# Reshaping a nanobody against TrmB

The target is the sugar-specific transcriptional regulator TrmB from Planctomycetia, possibly a single domain of it: MKKSSKNKRGSGSGRVRDGKQQGKDAMRDAKSGTAVSPATDSGNRWTFLTNHAHVLIVLHREPSIVLREVALKVGITERAVQRIIQDLEEEGFVKREKIGRRNHYEVLTDQPLRHAIEKHKSIGDLLNLVSE

The starting binder is a nanobody of 117 residues: QVQLVESGGGLVQSGDSLRLSCTASGRSIRYYFMGWYRQAPGKRRELVADISRGGGADYADSVKGRFTISRDNTKDTVYLQMNSLKPEDTAVYYCNAFSLDEDRDYWGKGTQVTVSS

The two are predicted to dock like this:
Amino acid sequence: MKKSSKNKRGSGSGRVRDGKQQGKDAMRDAKSGTAVSPATDSGNRWTFLTNHAHVLIVLHREPSIVLREVALKVGITERAVQRIIQDLEEEGFVKREKIGRRNHYEVLTDQPLRHAIEKHKSIGDLLNLVSE
Amino acid sequence: QVQLVESGGGLVQSGDSLRLSCTASGRSIRYYFMGWYRQAPGKRRELVADISRGGGADYADSVKGRFTISRDNTKDTVYLQMNSLKPEDTAVYYCNAFSLDEDRDYWGKGTQVTVSS
């Protein structure tokens, strides 16, 4: 984030257009009916891991995945995915490199988890726990 | 729940500079991704610049090198410094705050910027 990470965070794509650009009429989209963040068609089912963790897992498994597919796999909007990745990059959990037309993501597995309850474990420990 | 109020717009000449401010109340801006959008008459609202919670900024190609977004979390204020203004920059400028937790945008009422030749 500081230090010229700017281009990285925008992820380089015309995301200055933020793809969805929406941020507008989606406000009360009654048709989907589910305005909740974790939303699925099944309603409000919570998960043990946050969406930051879900995004990390997906990027680690598929380092060159496009953000639309990350969004589909995690079950959130592309805008939310972009912002989660910005958080992860700026806090030192992910690096992004543009290779051709795609971004390539590297998860920094030596970084400790963030919460005081869990910071004795690393990102690598988390990824190993949930590896396929 | 967060309210945004823009200020600093006005009428200026081509080549001039302006600085817009957006002051938030209700909740600290440190929780939000902040941005500036603009809408010219008859056109769609478009992103001008945004800035992450950690301060990383990104810009539309049309303003890159001329505009600078910044945030001051202690004053709950985000700024847009606009240099070398052109008539095509004429628009209503809107402050935006995006809440990742709610996956939701909040908008100010806008401030008019008019650049005459």

The site centers on a helical stretch of the target that carries positive Arg79 and Arg83, nonpolar Ala80 and Ile84, polar Gln86, and negative Asp87 and Glu90. The nanobody meets it with three loops, CDR1, CDR2 and CDR3. Numbering runs sequentially along each chain and follows no antibody scheme. All structures here are models, and every effect on binding is a computed estimate that no experiment has tested.

1. Does G54R move predicted binding up, down, or leave it flat? Up, and this candidate becomes the best design so far. Gly54, in CDR2, offers only a backbone hydrogen bond to the target's Glu90. Arginine lies against the target's Glu90 and Glu91 and forms a salt bridge with Glu91, so its long, positive side chain appears well suited to this acidic patch. The pose shifts, and the binder's Phe98 also comes to rest on the target's Ala80.

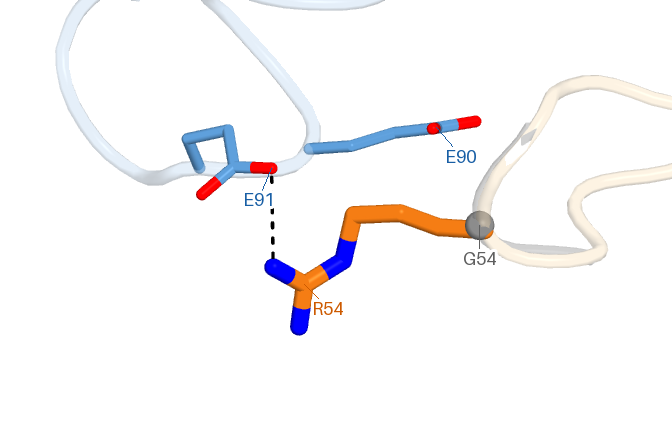
G54R near the target's Glu90 and Glu91, with the old binder laid onto the new pose, the old residue in gray, the new side chain in orange and target residues in blue. Only one of the repeated predictions is pictured each time, with dashes for its possible hydrogen bonds; the description keeps to bonds found in a majority of the models.

2. Would you keep or drop a candidate with F98D and D105L? Drop it; predicted binding suffers badly. In CDR3, Phe98 rests against the target's Arg79, Ala80 and Arg83, while Asp105 forms a salt bridge with Arg79. The candidate has no reliable modeled pose. Losing a broad ring and a charge pair together may be too much, though their shares cannot be separated.

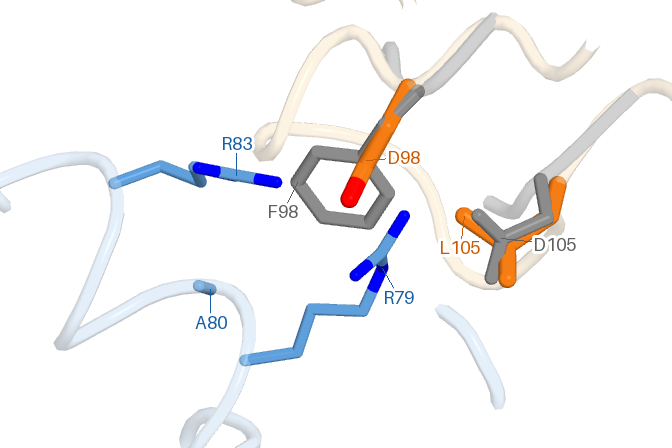
F98D and D105L laid onto the earlier design's pose, near the target's Arg79, Ala80 and Arg83.

3. Do F33Y, F98G and D103E make the binder stickier? No, it is predicted to be far less sticky. Phe33, in CDR1, lies on the target's Arg83 and Gln86, and Asp103, in CDR3, hydrogen-bonds to the target's Thr77. The model cannot place the candidate with confidence. Glycine strips away the ring at 98 and loosens the backbone, a plausible cause, but the added hydroxyl at 33 or the longer acid at 103 could also matter.

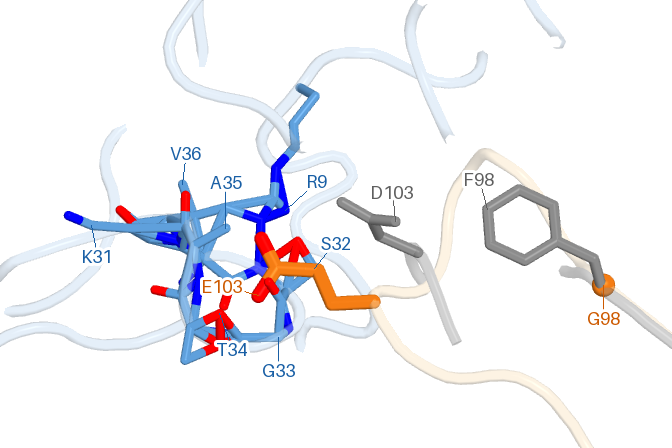
D103E and F98G laid onto the earlier design's pose, with the target's Arg9 and Lys31 through Val36.

4. What is the likely effect of F33W, R53V and D101E? A predicted gain in binding, and all three carry forward. Trp33 keeps the contacts with the target's Arg83 and Gln86 and extends to Asp87, adding a hydrogen bond that phenylalanine cannot make. In CDR2, Val53 only grazes Asp87, where Arg53 forms a salt bridge. In CDR3, Asp101 has no lasting contact, whereas the longer Glu101 lies against the target's Thr50 and Asn51 and hydrogen-bonds to Asn51 and His52. As the pose shifts, the binder's Leu100 also engages those last two residues, while its Ser52 leaves the target's Gln86 and its Asn96 loses a hydrogen bond to Arg79. The added reach at 33 and 101 seems to outweigh the losses, though no single change can claim the gain.

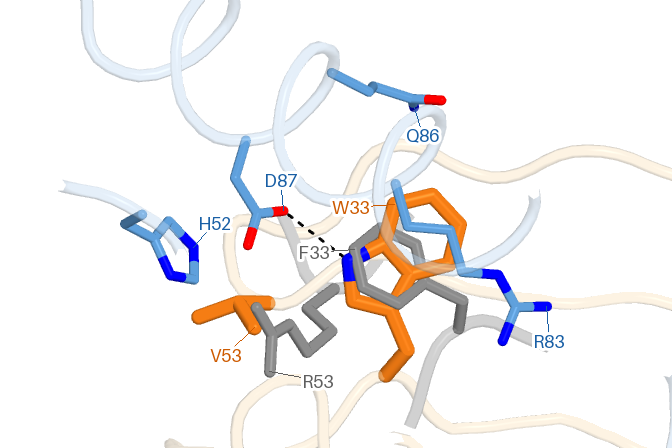
F33W and R53V beside the target's His52, Arg83, Gln86 and Asp87.

5. If we swap in G56T, F98D and D105L, does the binder hold on any differently? Yes, it is predicted to lose much of its hold. Gly56, in CDR2, only brushes the target's Gln86 and Glu90, so there is little direct contact to lose there. The other changes again remove the ring and the salt bridge at the target's Arg79, and again no dependable pose emerges.

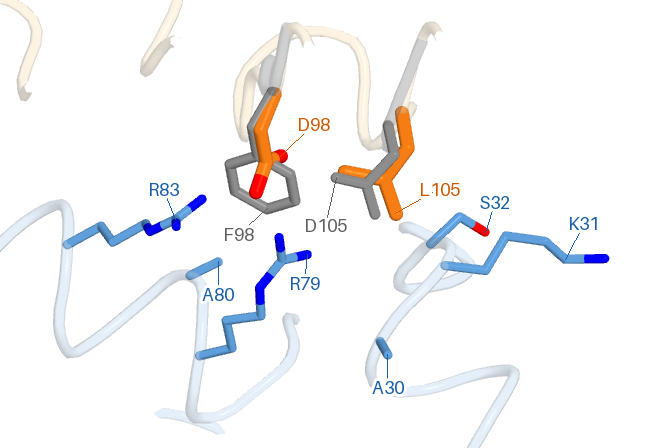
D105L and F98D laid onto the earlier design's pose, with the target's Ala30 through Ser32, Arg79, Ala80 and Arg83.

6. What is the net effect of D50E and R104E? A large net loss in predicted binding. Glu50, in CDR2, keeps the salt bridge that Asp50 makes with the target's Arg83. In CDR3, Arg104 has no steady partner, and Glu104 only skims the target's Arg9. The pose shifts, but these contacts do not explain so large a loss.

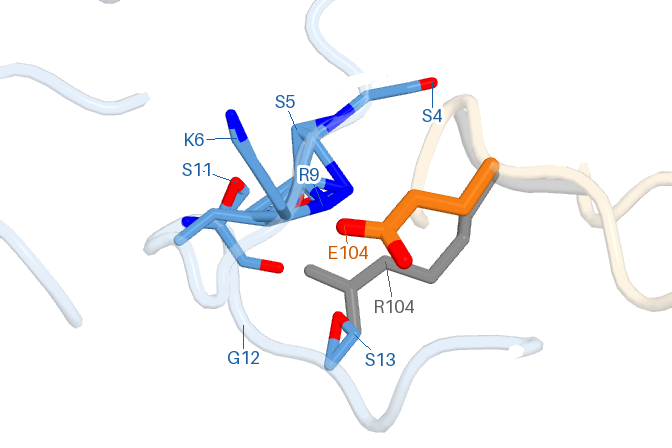
R104E near the target's Ser4, Lys6, Arg9 and Ser11, with the old binder laid onto the new pose.

7. Up, down, or flat: where do G56T, E101M and D105L take predicted binding? Far down, with no trustworthy pose. Methionine is long like glutamate but lacks the carboxylate for hydrogen bonding around the target's Asn51 and His52. Leucine at 105 cannot pair its charge with the target's Arg79, having none. Either loss could contribute, and the role of Thr56 is unclear.

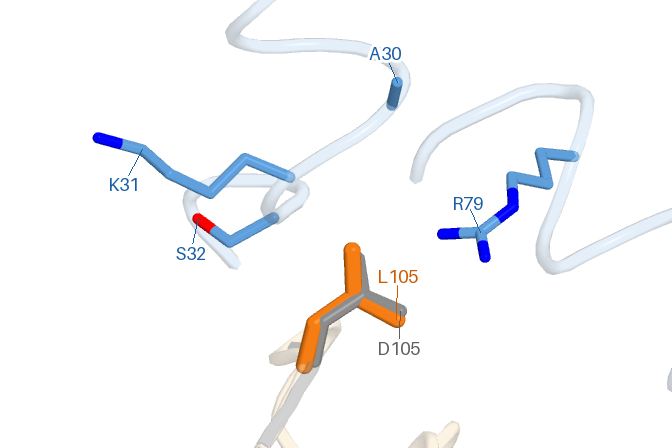
D105L laid onto the earlier design's pose, with the target's Ala30, Lys31, Ser32 and Arg79.

8. Is a candidate with L100I and E101D one to keep or to drop? Drop it; binding is predicted to suffer greatly. Leu100 nestles against the target's His52, Arg83 and Ile84, and its backbone hydrogen-bonds to Asn51. Isoleucine branches closer to the backbone, and aspartate is one carbon shorter than glutamate. Both changes look mild, yet no convincing pose remains, which suggests that this part of CDR3 depends on exact shape and reach.

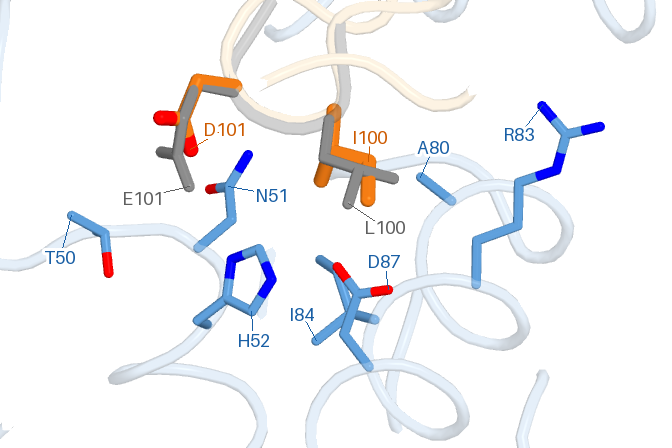
L100I and E101D laid onto the earlier design's pose, among the target's Thr50, Asn51, His52, Ala80, Arg83, Ile84 and Asp87.

9. Is the binder stickier with W33F and E101D? No, the prediction is that it is less sticky. Phe33 still lies on the target's Arg83 and Gln86 but gives up Asp87, and Asp101 retains only a backbone hydrogen bond to the target's Asn51. In the shifted pose, the binder's Leu100 meets Asp87 and its Asp103 meets Ala80, apparently too little to compensate. Undoing these two changes together supports the value of Trp33 and Glu101 as a pair.

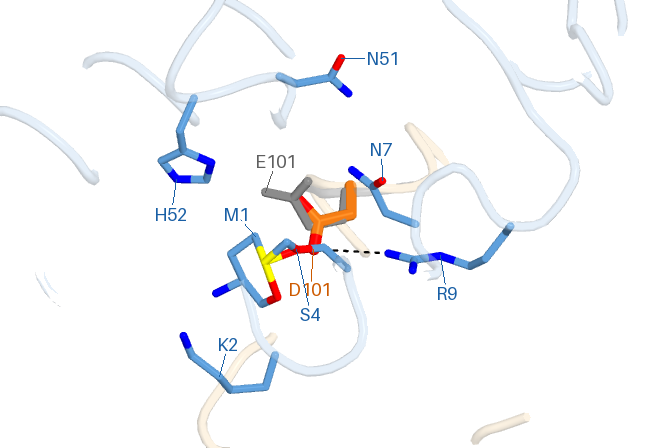
E101D with the target's Asn51, His52 and N-terminal residues including Lys2 and Arg9, the old binder laid onto the new pose.

10. What are E101S and E102I likely to do? A loss in binding is expected. Ser101 keeps a backbone hydrogen bond to the target's Asn51 but loses glutamate's other contacts, probably because it is too short. Next to it in CDR3, Glu102 has no regular partner, and Ile102 makes only glancing contact with the target's Arg17. The binder also adopts a different pose.

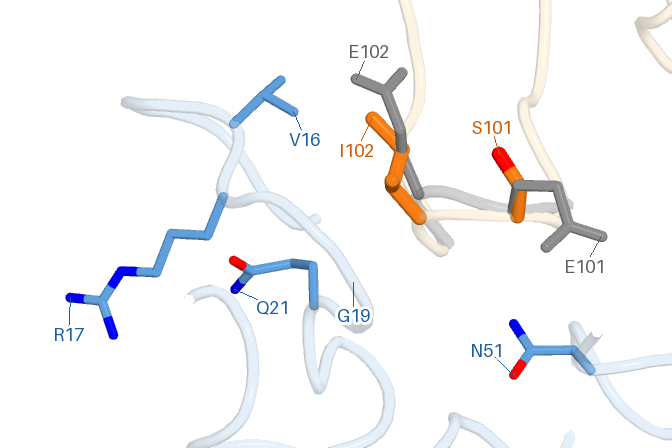
E101S and E102I with the target's Val16, Arg17, Gly19, Gln21 and Asn51, the old binder laid onto the new pose.

11. Does swapping in W33E, F98E and D103T alter the binder's hold? Yes, the modeled hold is far weaker, and the pose is unresolved. Two rings that cover the target's helix become flexible acids, and Glu33 would bring negative charge close to the target's Asp87. Threonine also replaces the aspartate that hydrogen-bonds to the side chain and backbone of the target's Thr77. Any of these could be responsible.

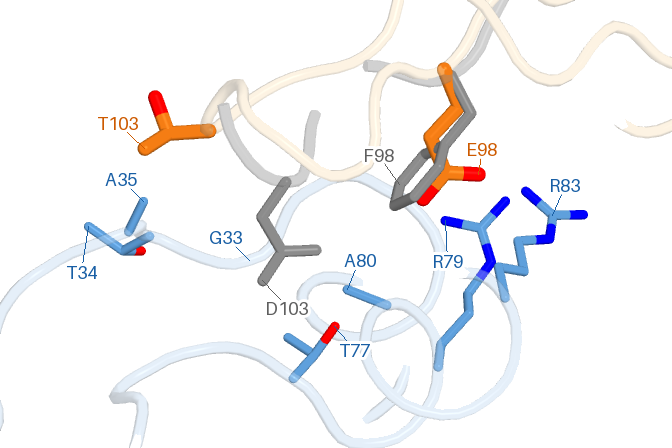
F98E and D103T laid onto the earlier design's pose, with the target's Gly33 through Ala35, Thr77, Arg79, Ala80 and Arg83.

12. What do W33L and L100F add up to? A large net loss in computed binding, with no credible pose. Leu33 offers less surface than tryptophan and cannot donate its hydrogen bond to the target's Asp87. Phe100 may be too bulky for the space among the target's His52, Arg83 and Ile84. Keeping both positions hydrophobic is apparently not enough.

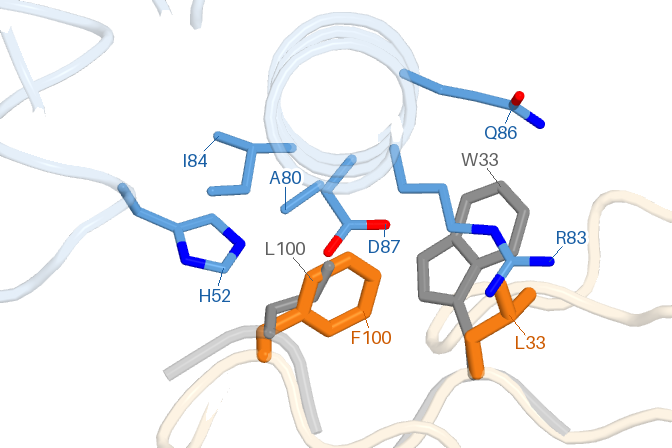
L100F and W33L laid onto the earlier design's pose, beside the target's His52, Ala80, Arg83, Ile84, Gln86 and Asp87.

13. With D105L alone, is predicted binding up, down, or flat? Sharply down. This one change removes the salt bridge with the target's Arg79 and is enough to leave the binder without a reliable pose. In the best design so far, Asp105 seems to supply a charge partner that Arg79 needs, which may also account for some of the earlier losses involving D105L.

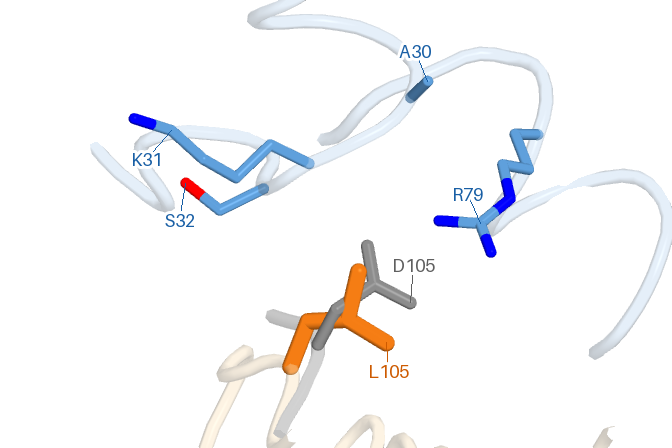
D105L laid onto the earlier design's pose, near the target's Arg79 and Ala30 through Ser32.

14. Would you keep V53R and F98D, or drop them? Keep them; predicted binding improves, making this the best design so far. Arg53 restores the salt bridge with the target's Asp87. Asp98 gives up the ring's contacts on the helix and hydrogen-bonds to the target's Thr34. The pose shifts: the binder's Asp50 settles against Arg83, its Glu101 draws closer to His52 while losing a backbone bond to Asn51, and its Asp103 loses its hydrogen bonds to Thr77. The restored charge pair is a plausible source of the gain, but the changes arrive together. The ring at 98 proves dispensable in this setting.

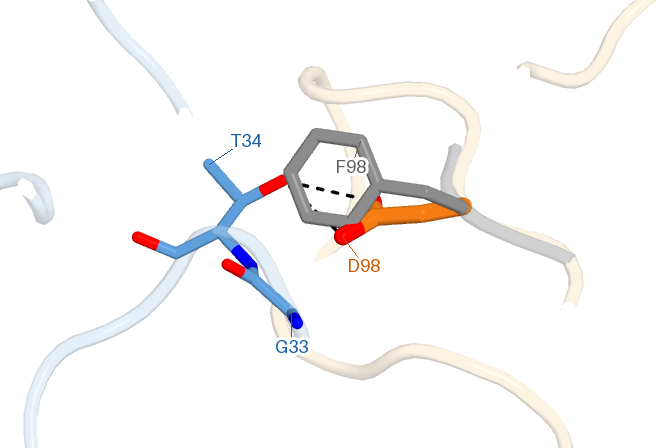
F98D beside the target's Gly33 and Thr34, with the old binder laid onto the new pose.

15. Do G56T and D105L leave the binder stickier? Yes, it is predicted to be stickier, and both changes carry forward. Thr56 gains a hydrogen bond to the target's Glu90, which glycine hardly reaches. Asp105 has by now left the target's Arg79 and only brushes its Gly33, so there is no salt bridge to lose, and Leu105 lies against Arg79. The pose is different, with the binder's Asp98 and Asp103 both forming salt bridges to Arg79. Leucine probably fits because other acids now meet that charge. This sequence differs from candidate 5 only in having arginine for valine at 53, so Arg53 matters greatly to the prediction for this combination.

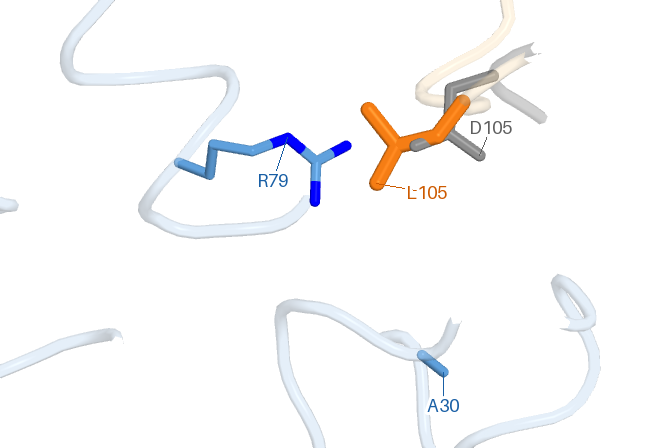
D105L with the target's Ala30 and Arg79, the old binder laid onto the new pose.

16. What is the likely result of Y59R and E101M? A loss in predicted binding. Neither tyrosine nor arginine at 59, in CDR2, makes steady contact. Met101 keeps its backbone hydrogen bond to the target's Asn51 but loses glutamate's bond to the Asn51 backbone and its contact with Thr50. The pose shifts, and the binder's Leu105 picks up the target's Asp29. The missing carboxylate at 101 is the likelier cause, though an indirect effect from 59 is possible.

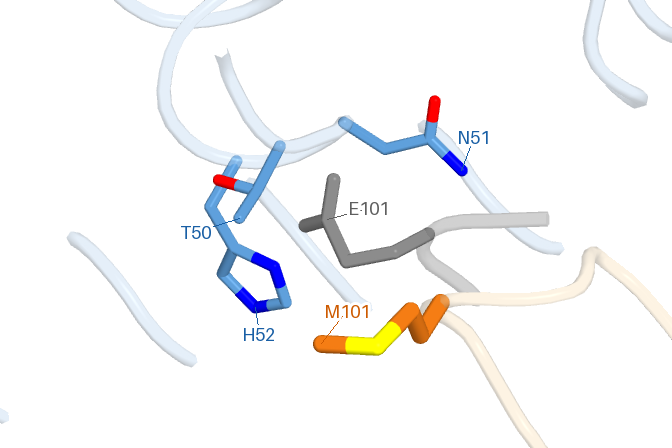
E101M beside the target's Thr50, Asn51 and His52.

17. If T56E, L100R and E101Q go in, does the binder hold on differently? Yes, it is expected to hold far less well, and the model finds no dependable pose. Glu56 would put an acid beside the target's Glu90, where threonine makes a hydrogen bond. Arg100 would bring positive charge up against the target's Arg83 and the nonpolar Ala80 and Ile84. Gln101 keeps glutamate's length but not its charge. Each is a possible cause.

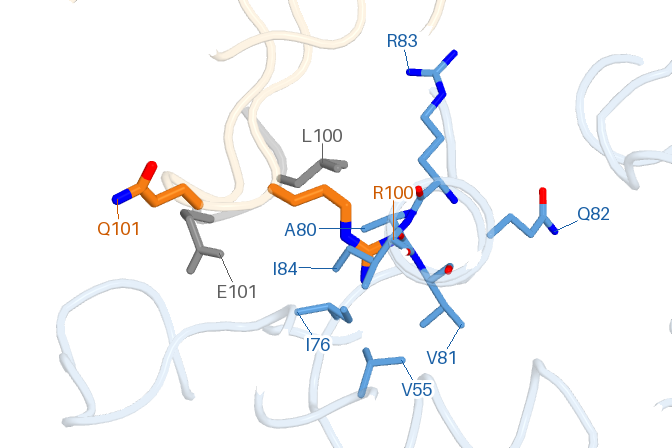
L100R and E101Q laid onto the earlier design's pose, with the target's Val55, Ile76 and Ala80 through Ile84.

The best design overall is candidate 15: QVQLVESGGGLVQSGDSLRLSCTASGRSIRYYWMGWYRQAPGKRRELVADISRRGTADYADSVKGRFTISRDNTKDTVYLQMNSLKPEDTAVYYCNADSLEEDRLYWGKGTQVTVSS

It differs from the start by F33W, G54R, G56T, F98D, D101E and D105L. Its predicted binding is far better, and its interface is modeled with confidence, including a framework contact between its Arg44 and the target's Ala26.

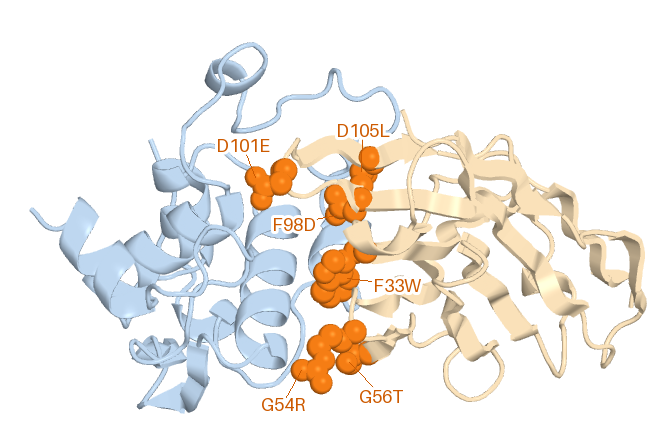
The whole final complex, with the target in pale blue, the binder in pale orange and the side chains that differ from the start as orange spheres.

So what does this target want from a binder? At the target's acidic Asp87, Glu90 and Glu91, the predictions favor positive charges and hydrogen-bond donors: Arg53 and Arg54 for salt bridges, Ser52 and Thr56 for Glu90, and Trp33, which bonds to Asp87 while covering Arg83 and Gln86. At the target's Arg79 and Arg83 they favor acids, supplied by the binder's Asp50, Asp98 and Asp103, the last also holding the target's Thr77. Between these charges, they favor Leu100 against the target's His52, Ala80, Arg83 and Ile84, with Glu101 reaching the target's Thr50 and Asn51.

The predictions argue against shortening or neutralizing Glu101, replacing Leu100 or shrinking Trp33, although each of these is tried only alongside other changes. They also argue against leaving the target's Arg79 without an acidic partner. Leucine at 105 is favored only in the design that combines Trp33, Arg53, Thr56, Asp98 and Glu101, so a change has to be judged in the sequence and pose around it.